# Mutating an antibody Fv against an MBD domain-containing protein

The target was the MBD domain-containing protein of Strigamia maritima: MRKKPTQPVSIPPFKPRSKVERAPVPGKSGWIREQVQHQSGATAGQWVVYFYPPGQQVKLRSRPEVRSYCENELNEPYVAADYD

The starting Fv, numbered sequentially along each of its heavy and light chains, was: VH: EVQLQESGPSLVKPSQTLSLTCSVTGDSVSKNSWSWIRKFPGNKLEYMGYINYNGYTYYHPSLKSRISITRDTSKNQYYLQLNSVTTEDTATYYCASRSGRVWGAGTTVTVSS VL: DIVLTQSPATLSVTPGDSVSLSCRASQSVSFFLHWYQQKSHESPRLLIKYASILLSGIPSRFSGSGSGTDFTLSINSVETEDFGMYFCQQTLQSPKTFGGGTKLEIK

Folding the sequences together gives this model.
């Protein structure tokens, strides 16, 4: 299941050997969780998780970034477990 | 359309308490988070603190002992109180949404004997 | 506290020139860097959020770039209404901090 993110920073093109998984964040309307597996470089094979919030189109790459966005842009509390 | 307007005294004596009001129209003070920012002579900006939608507050560490930010949801206003002011508190004070998208016009406060 | 250093302090240009304003952070703020404009006798106006996102209603001659510690606000073909102060602000880490500003003035 996948939703189109509304993000001003474009999502990188999907490569044939890349694995990209997108799903809604449970209980967080409009949020998309994306897992991307690196295909090259020192981090090849590692999975990273990004979050796309509703509204302002940004790609959030870490828990501090998610916290700051929730609190400053959306005026909502940050509960870390919502973003596991 | 959200609009913010500061009000309060333009002159405060040293050691007194500076009290400012921000009147909010076009949004409910209880449904958003709101900040106070000041600009000193010489164009230095300082983020003083905020009150969030659930009433929780944050204060800049250098002000924590003498600042209070409160709100009155029935009047749709939020407030700055700064105790024990000195001439170093002379600045233009702004209310703003926490996101920085909406600002009041600012009010200049001089602390002088 | 994260210190934001803006350079140059003053930038004197003629309308039509293209300019770049620098903001450097003392430690990484990721992309949580925002740009404000403040003209004389006005409140600050948010131009760009998250390093590069231009707010609705801001002219397309404004753009932002950078991440981490080095950020740039660019103005392509400065217009007379663009003169004033420009401030960067970081919001990744409390306390939120502003840069010291760059004054854009007519030559």
């Amino acid at each position: 299941m996948r939703k189109k993110p509304t993000q001003p920073v474009s999502i990188p093109p999907f490569k044939p050997r890349s694995k990209v998984e997108r799903a809604p964040v449970p209980g967080k309307s409009g949020w998309i969780r994306e897992q991307v597996q690196h295909q090259s470089g020192a981090t090849a094979g590692q999975w990273v998780v990004y979050f796309y919030p509703p509204g302002q189109q940004v790609k959030l790459r870490s828990r501090p970034e998610v916290r700051s966005y929730c609190e400053n842009e959306l005026n909502e509390p940050y509960v870390a477990a919502d973003y596991d | 359309e959200v609009q913010l307007q500061e009000s309060g005294p333009s002159l405060v004596k040293p050691s007194q308490t500076l009290s400012l009001t921000c009147s909010v129209t076009g949004d409910s003070v209880s449904k958003n988070s709101w900040s106070w920012i000041r600009k000193f002579p010489g164009n230095k900006l300082e983020y003083m603190g905020y009150i969030n939608y659930n009433g929780y507050t944050y204060y800049h560490p250098s002000l924590k002992s003498r600042i209070s930010i409160t709100r009155d949801t029935s009047k749709n206003q939020y407030y700055l109180q700064l105790n024990s002011v000195t001439t170093e508190d002379t600045a233009t004070y702004y209310c703003a949404s926490r996101s920085g998208r909406v600002w009041g016009a600012g009010t200049t406060v001089t602390v002088s004997s | 506290d994260i210190v934001l250093t803006q350079s140059p302090a003053t930038l004197s240009v003629t309308p039509g020139d293209s300019v770049s304003l620098s903001c450097r952070a003392s430690q990484s703020v990721s992309f949580f860097l925002h740009w404000y404009q403040q003209k004389s006798h006005e409140s600050p106006r948010l131009l760009i959020k998250y390093a590069s996102i231009l707010l609705s209603g801001i002219p397309s001659r404004f753009s932002g770039s950078g991440s981490g510690t080095d950020f740039t606000l660019s103005i392509n073909s400065v217009e007379t209404e663009d003169f004033g102060m420009y401030f960067c602000q970081q919001t990744l880490q409390s306390p939120k901090t502003f840069g010291g500003g760059t004054k854009l003035e007519i030559k």

All structures came from modelling, and every effect on binding was predicted from those structures rather than measured.

## Round 1

Light p.Phe31Trp enlarged a CDR-L1 ring that lay against target Val58, Lys59 and Leu60. Relative to the starting design, the mutant was predicted to bind about the same, and it was not kept. The tryptophan rested on target Arg61 instead, so it may have traded one patch for another of similar value.

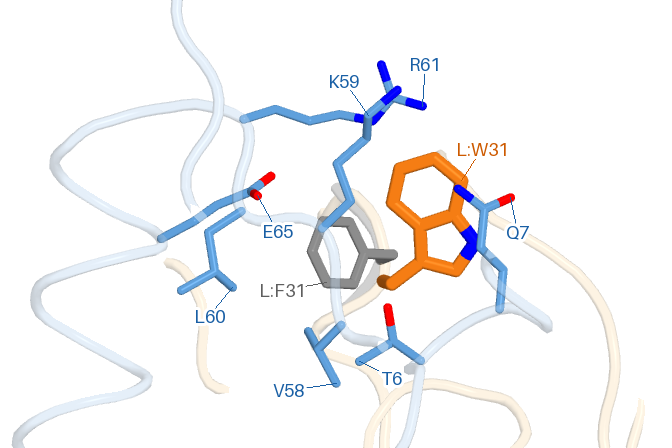
Light p.Phe31Trp, with the old side chain in gray, the new one in orange and target residues, including Val58, Lys59, Leu60 and Arg61, in blue. Dashes in these pictures mark polar contacts in a single prediction; the text counts only contacts that most of the models share.

## Round 2

Heavy p.Arg98Tyr replaced a CDR-H3 arginine that lay against target Glu71 and Asn72, formed a salt bridge with Glu71, and hydrogen-bonded to the Glu71 backbone and to Asn72. Following this mutation, predicted binding was reduced, and the arginine stayed. The mutant could not be placed reliably on the target, but a rigid, neutral ring plausibly failed to reproduce the arginine's polar contacts.

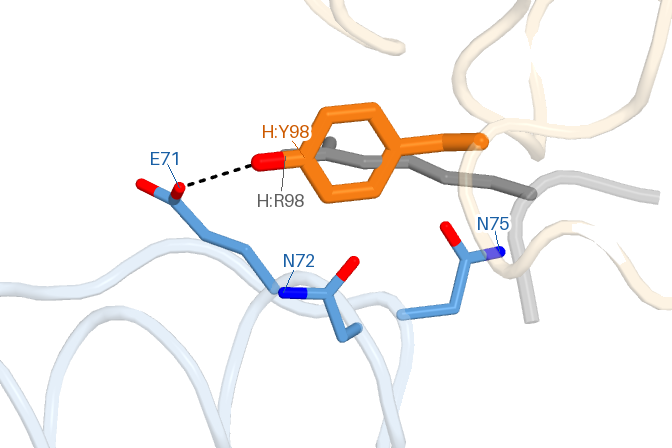
Heavy p.Arg98Tyr beside target Glu71, Asn72 and Asn75.

## Round 3

Light p.Phe31Leu put a smaller, aliphatic side chain in place of the ring on target Val58, Lys59 and Leu60. Computed binding was essentially unaltered, and the mutation was set aside. The leucine only grazed target Lys59 and Arg61. Light Ile53 picked up target Val58, which may have compensated, although light Leu92 lost target Pro64.

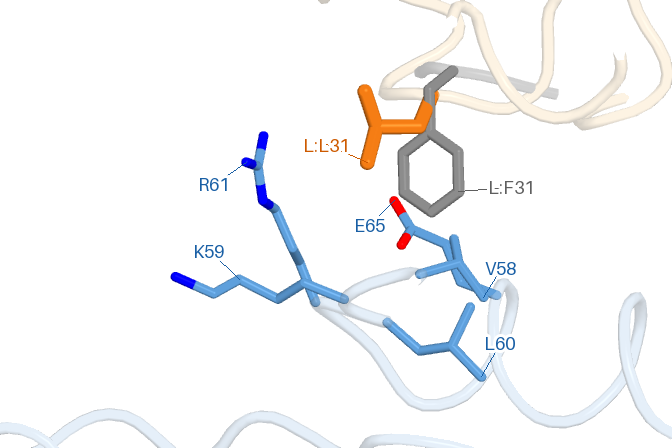
Light p.Phe31Leu beside target Val58, Lys59, Leu60 and Arg61.

## Round 4

Light p.Ser30Tyr changed a CDR-L1 serine that sat against target Glu65 and hydrogen-bonded to it. Relative to the best design so far, still the starting Fv, the mutant was predicted to bind worse and was dropped. No dependable binding pose emerged. A tyrosine may have been too long to put its hydroxyl where the serine's had met the carboxylate.

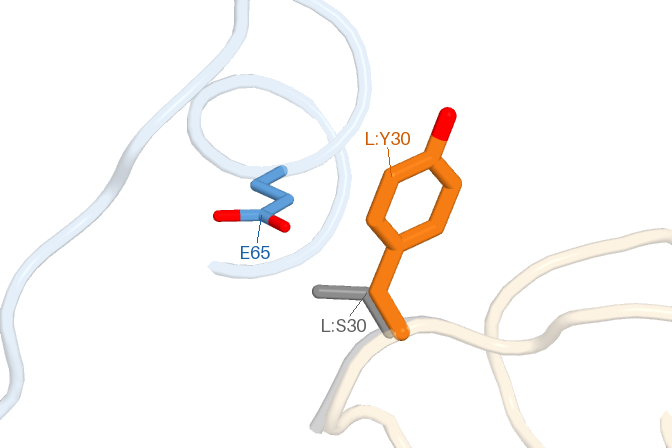
Light p.Ser30Tyr, laid onto the earlier design's pose, beside target Glu65.

## Round 5

Heavy p.Ser99Thr added a methyl group to a CDR-H3 residue that only brushed target Asn72 and Glu73. Following this mutation, predicted binding was enhanced, and it was carried forward. The threonine sat against Glu73 at the end of the target helix. Its methyl probably filled a small gap while the side chain stayed polar enough for an acidic neighbour.

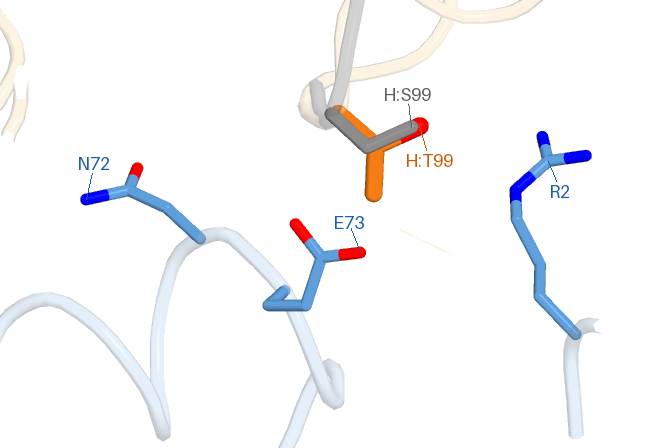
Heavy p.Ser99Thr beside target Asn72 and Glu73.

## Round 6

Light p.Gln93Tyr altered a CDR-L3 residue that had no lasting contact with the target. The computation gave tighter binding, and the mutation joined heavy p.Ser99Thr in the best design so far. The tyrosine lay against Pro64 at the start of the target helix. Aromatic faces pair well with proline rings, which likely explained the gain.

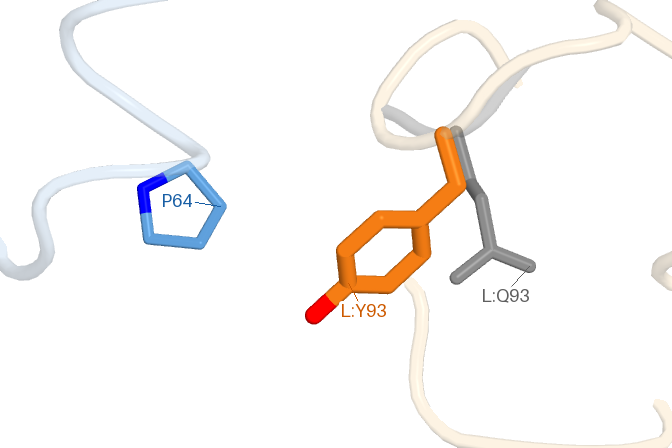
Light p.Gln93Tyr beside target Pro64.

## Round 7

Heavy p.Arg98Lys, heavy p.Arg101Leu and light p.Tyr93His were made together. Heavy Arg98 had lain against target Glu71 and Asn72, hydrogen-bonding to the Glu71 backbone and to Asn72. Heavy Arg101 had formed a salt bridge with target Glu73, and light Tyr93 had covered target Pro64. Relative to the best design so far, the combination was predicted to bind worse and was discarded.

The lysine still touched Asn72 and bonded to the Glu71 backbone, but the leucine and histidine made no stable contacts. The pose shifted: light Phe31 gained target Glu65, while light Phe32 lost target Leu60 and light Leu92 lost Pro64. Each mutation removed an interaction, so none could be singled out.

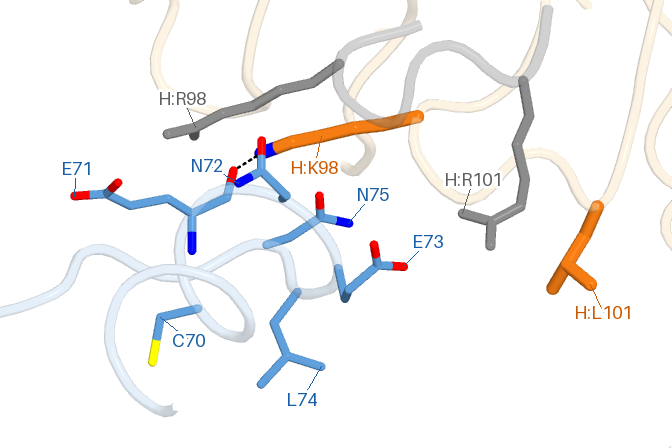
Heavy p.Arg98Lys and p.Arg101Leu beside target Glu71, Asn72 and Glu73.

## Round 8

Light p.Phe31Met substituted a flexible chain for the ring on target Val58, Lys59 and Leu60. Following this mutation, modelled binding was reduced, and the phenylalanine was retained. The methionine found no consistent partner, and light Tyr93 came off target Pro64. Leucine had been tolerated here with little contact before Tyr93 was introduced, so the indirect loss may have mattered as much as the local one.

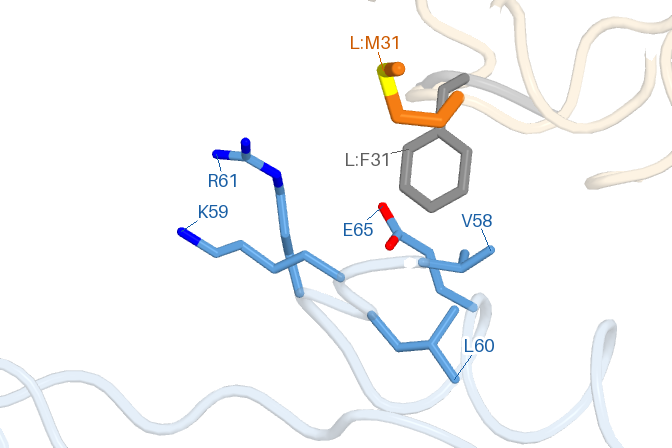
Light p.Phe31Met beside target Val58, Lys59 and Leu60.

## Round 9

This round combined heavy p.Arg98Lys, light p.Lys49His and light p.Tyr50Asp. Heavy Arg98 had held target Glu71 and Asn72, and light Lys49, a framework residue, had formed a salt bridge with target Glu73. Light Tyr50 in CDR-L2 had rested on target Val58, Tyr69 and Glu73, with a hydrogen bond to the last. Computed binding was far weaker, and none of the three was kept.

There was no trustworthy pose to inspect. Removing a positive charge and a ring while adding a carboxylate near Glu73 would probably be unfavorable, although the individual effects were not separated.

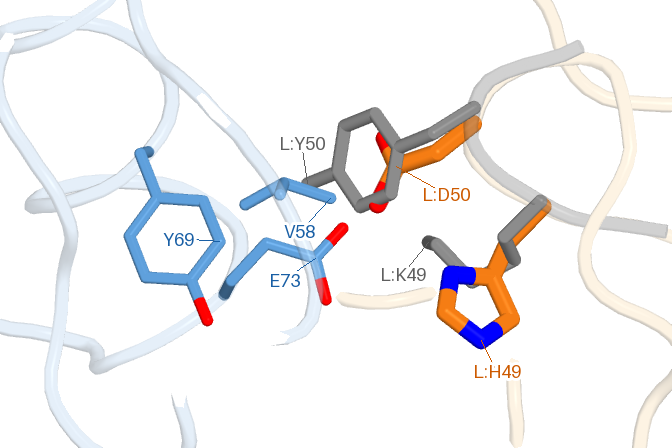
Light p.Tyr50Asp and p.Lys49His beside target Val58, Tyr69 and Glu73.

## Round 10

Heavy p.Ser33Gly, heavy p.Arg98Tyr and light p.Tyr93Phe came as a set. Heavy Ser33 in CDR-H1 had hydrogen-bonded to target Asn75, heavy Arg98 had engaged target Glu71 and Asn72, and light Tyr93 had touched target Pro64. Relative to the best design so far, this variant was predicted to bind far worse and was dropped.

Its placement on the target was uncertain. Heavy p.Arg98Tyr had been unfavorable alone in round 2, and glycine may have added to the cost by removing a hydroxyl and loosening CDR-H1.

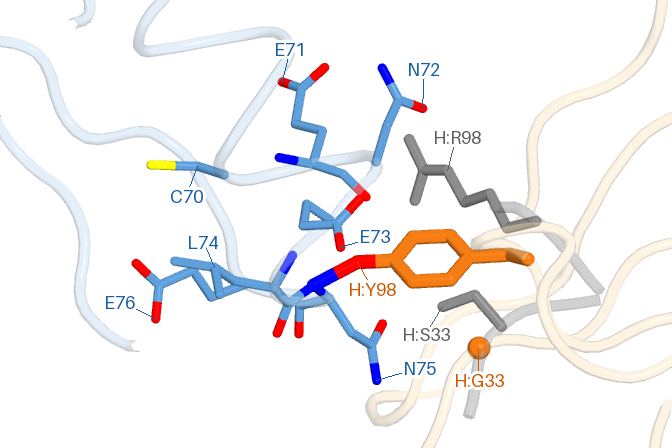
Heavy p.Arg98Tyr and p.Ser33Gly beside target Glu71, Asn72 and Asn75.

## Round 11

Heavy p.Arg98Asp reversed the charge of the residue that hydrogen-bonded to target Asn72 and the backbone of target Glu71. Following this mutation, predicted binding was greatly reduced, and it was not adopted. The aspartate scarcely reached Asn72. Heavy Tyr53 gained target Pro77, and light Phe32 lost target Tyr69. Aspartate was probably too short to replace the arginine, could not donate its hydrogen bonds, and brought negative charge toward an acidic helix.

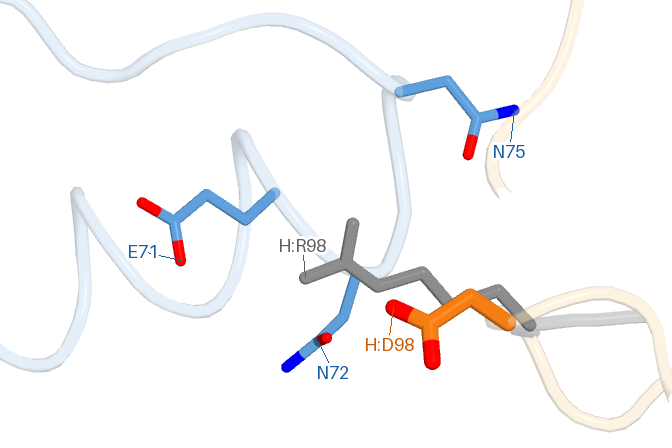
Heavy p.Arg98Asp beside target Glu71, Asn72 and Asn75.

## Round 12

Light p.Thr91Ile changed a CDR-L3 residue whose backbone hydrogen-bonded to target Ser68. The computation showed roughly unaltered binding, so the threonine stayed. The isoleucine kept that bond and added another from its backbone to target Asn72. Because these were main-chain contacts, the exchange of one branched side chain for another probably mattered little.

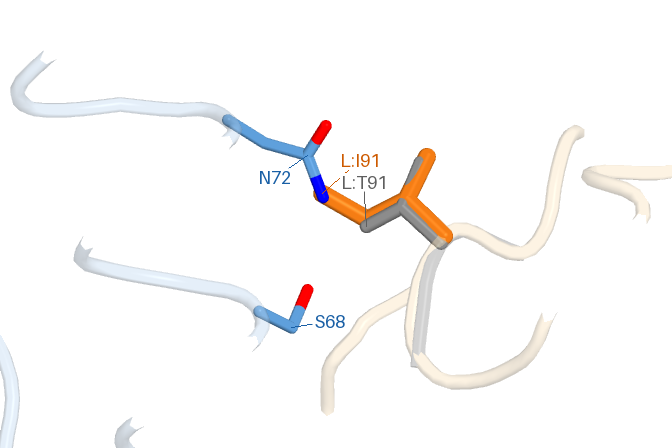
Light p.Thr91Ile beside target Ser68 and Asn72.

## Round 13

Heavy p.Tyr53Phe removed the hydroxyl from a CDR-H2 ring that leaned on target Asn75 and Glu76. Relative to the best design so far, the mutant was expected to bind about equally and was not taken forward. The phenylalanine kept both contacts and also reached target Pro77, suggesting that the ring did the work on this loop.

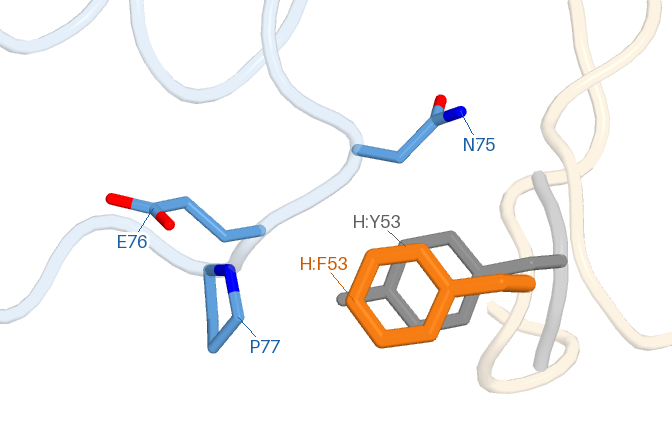
Heavy p.Tyr53Phe beside target Asn75, Glu76 and Pro77.

## Round 14

Light p.Tyr93Arg exchanged the ring on target Pro64 for a long, charged side chain. Following this mutation, predicted binding was reduced, and the tyrosine remained. The arginine made no persistent contact, the pose moved, and light Phe32 lost target Leu60. Glutamine and histidine had also failed to settle on Pro64, which suggested a preference for a broad, less polar ring.

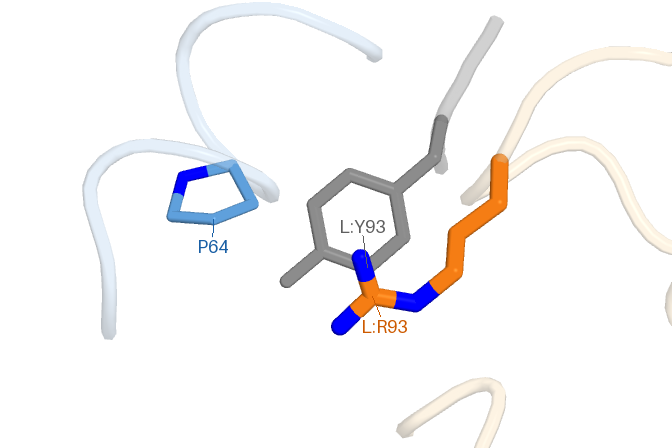
Light p.Tyr93Arg beside target Pro64.

## Round 15

Light p.Tyr50Met replaced the ring that spanned target Val58, Tyr69 and Glu73 and hydrogen-bonded to Glu73. Computed binding was weaker, and the mutation was discarded. The methionine still touched Tyr69 and Glu73 but lost Val58 and the hydrogen bond.

The pose also shifted. Light Phe31 lost Val58, heavy Arg98 no longer lay against target Asn72, heavy Tyr53 exchanged target Asn75 for Pro77, and light Thr91 gained a backbone bond to Asn72. A flat ring at light position 50 may have helped set the orientation of the whole Fv.

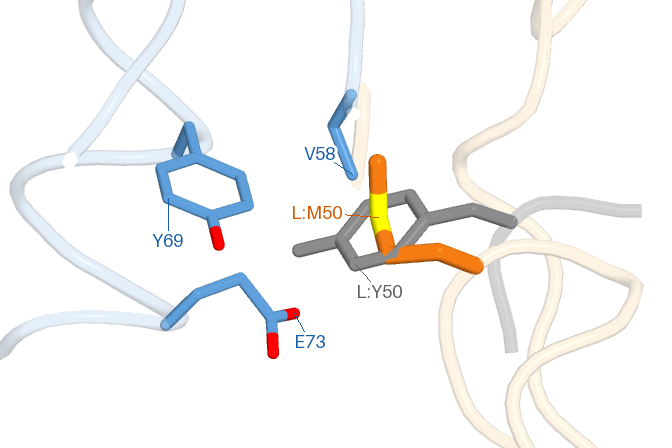
Light p.Tyr50Met beside target Val58, Tyr69 and Glu73.

## Round 16

Heavy p.Arg98His was combined with light p.Ser30Asp and light p.Thr91Gln. Heavy Arg98 had held target Glu71 and Asn72, light Ser30 had hydrogen-bonded to target Arg61 and Glu65, and the light Thr91 backbone had bonded to target Ser68. Relative to the best design so far, the set was predicted to bind worse and was not kept.

The histidine preserved the hydrogen bonds to Asn72 and the Glu71 backbone, while the glutamine kept the Ser68 bond and touched Asn72. The aspartate sat against Glu65, bringing two negative charges together. Heavy Tyr53 gained target Pro77, and light Phe31 and Phe32 lost target Leu60 and Tyr69, respectively. Charge repulsion was a plausible cause, but it was not tested alone.

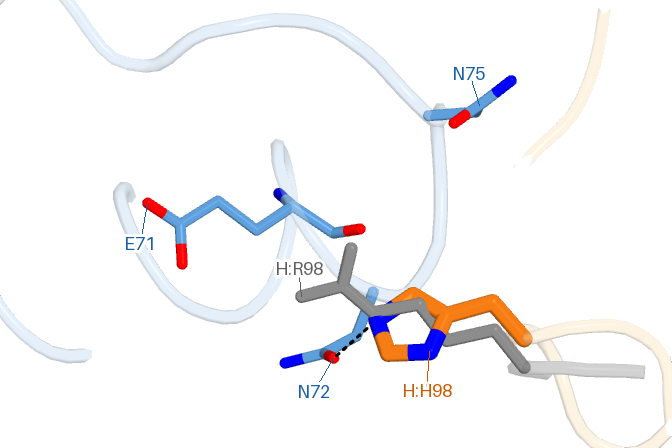
Heavy p.Arg98His beside target Glu71, Asn72 and Asn75.

## Round 17

Heavy p.Asn52Gln, heavy p.Arg98His and light p.Tyr50Phe were made together. Heavy Asn52 in CDR-H2 had lacked a stable contact, heavy Arg98 had held target Glu71 and Asn72, and light Tyr50 had covered target Val58, Tyr69 and Glu73, hydrogen-bonding to the last. Following these mutations, predicted binding was enhanced, and all three were carried forward.

The glutamine only skimmed Glu71. The histidine lay against Asn72 and hydrogen-bonded to target Asn75 and the backbone of target Leu74. The phenylalanine kept all three neighbours without the hydrogen bond. Asn72 also gained a backbone bond from light Thr91 and close contact with light Lys96. Meanwhile, heavy Arg101 lost its salt bridge to Glu73, light Phe31 lost target Lys59, and light Phe32 lost Tyr69. A closer fit around Asn72 and Asn75 may have outweighed those losses, although no single mutation could be credited.

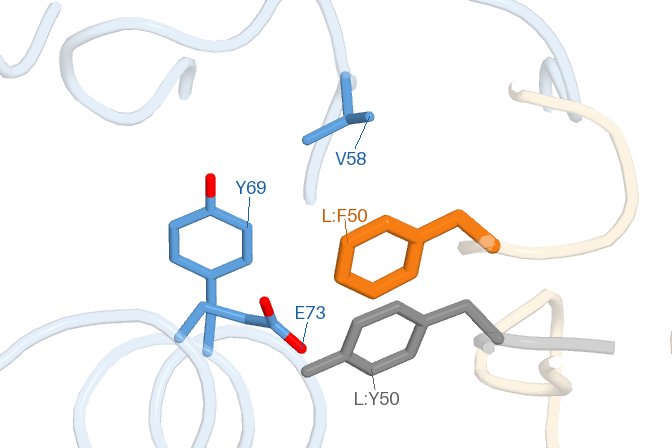
Light p.Tyr50Phe beside target Val58, Tyr69 and Glu73.

## Round 18

Light p.Ser52Thr added a methyl group to a CDR-L2 serine that touched target Thr6 and Gln7 and hydrogen-bonded to their backbone. Computed binding was about unaltered, and the serine stayed. The threonine held no regular contact, implying that this loop near the target's N terminus contributed little.

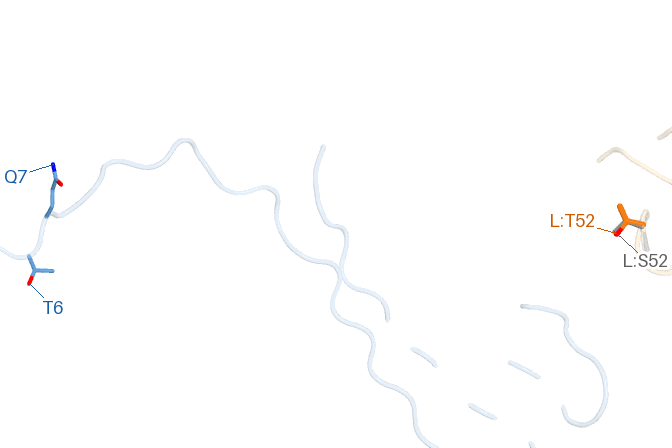
Light p.Ser52Thr beside target Thr6 and Gln7.

## The final design and what the predictions favored

The best design overall came from round 17: VH: EVQLQESGPSLVKPSQTLSLTCSVTGDSVSKNSWSWIRKFPGNKLEYMGYIQYNGYTYYHPSLKSRISITRDTSKNQYYLQLNSVTTEDTATYYCASHTGRVWGAGTTVTVSS VL: DIVLTQSPATLSVTPGDSVSLSCRASQSVSFFLHWYQQKSHESPRLLIKFASILLSGIPSRFSGSGSGTDFTLSINSVETEDFGMYFCQQTLYSPKTFGGGTKLEIK

It carried heavy p.Asn52Gln, p.Arg98His and p.Ser99Thr with light p.Tyr50Phe and p.Gln93Tyr. It was predicted to bind far better than the starting Fv, with moderate confidence in the modelled interface.

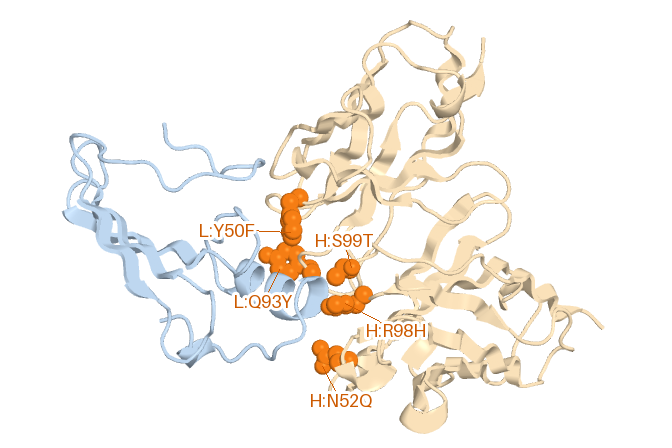
The whole final complex, with the target in pale blue, the binder in pale orange and the side chains that differ from the start as orange spheres.

The predictions favored a binder that covered the target helix from Pro64 to Glu73 and the loops on either side. Around target Asn72 and Asn75, they favored hydrogen bonding, supplied by heavy Asn32, Ser33 and His98, light Lys96 and the light Thr91 backbone. Heavy position 98 suited arginine or, alongside the other round 17 mutations, histidine. Target Glu73 was met by a threonine at heavy 99, preferred over serine, and by a salt bridge from light Lys49.

Elsewhere the predictions favored aromatic rings: at light 50 against target Val58 and Tyr69, and at heavy 53 against target Asn75 and Glu76, with the hydroxyl apparently optional at both. Light Phe32 and Leu92 covered the early part of the helix but were never varied. Tyrosine was favored at light 93, although its contact with target Pro64 was not a steady feature of the final model. Light 30 suited a small, neutral hydrogen-bond donor, and light 31 tolerated phenylalanine, tryptophan or leucine.

The predictions argued against aspartate or tyrosine at heavy 98, tyrosine at light 30, methionine at light 31 or 50, and arginine at light 93. They also disfavored every variant that added an aspartate facing target Glu65, Glu71 or Glu73, although only the one at heavy 98 was tested alone.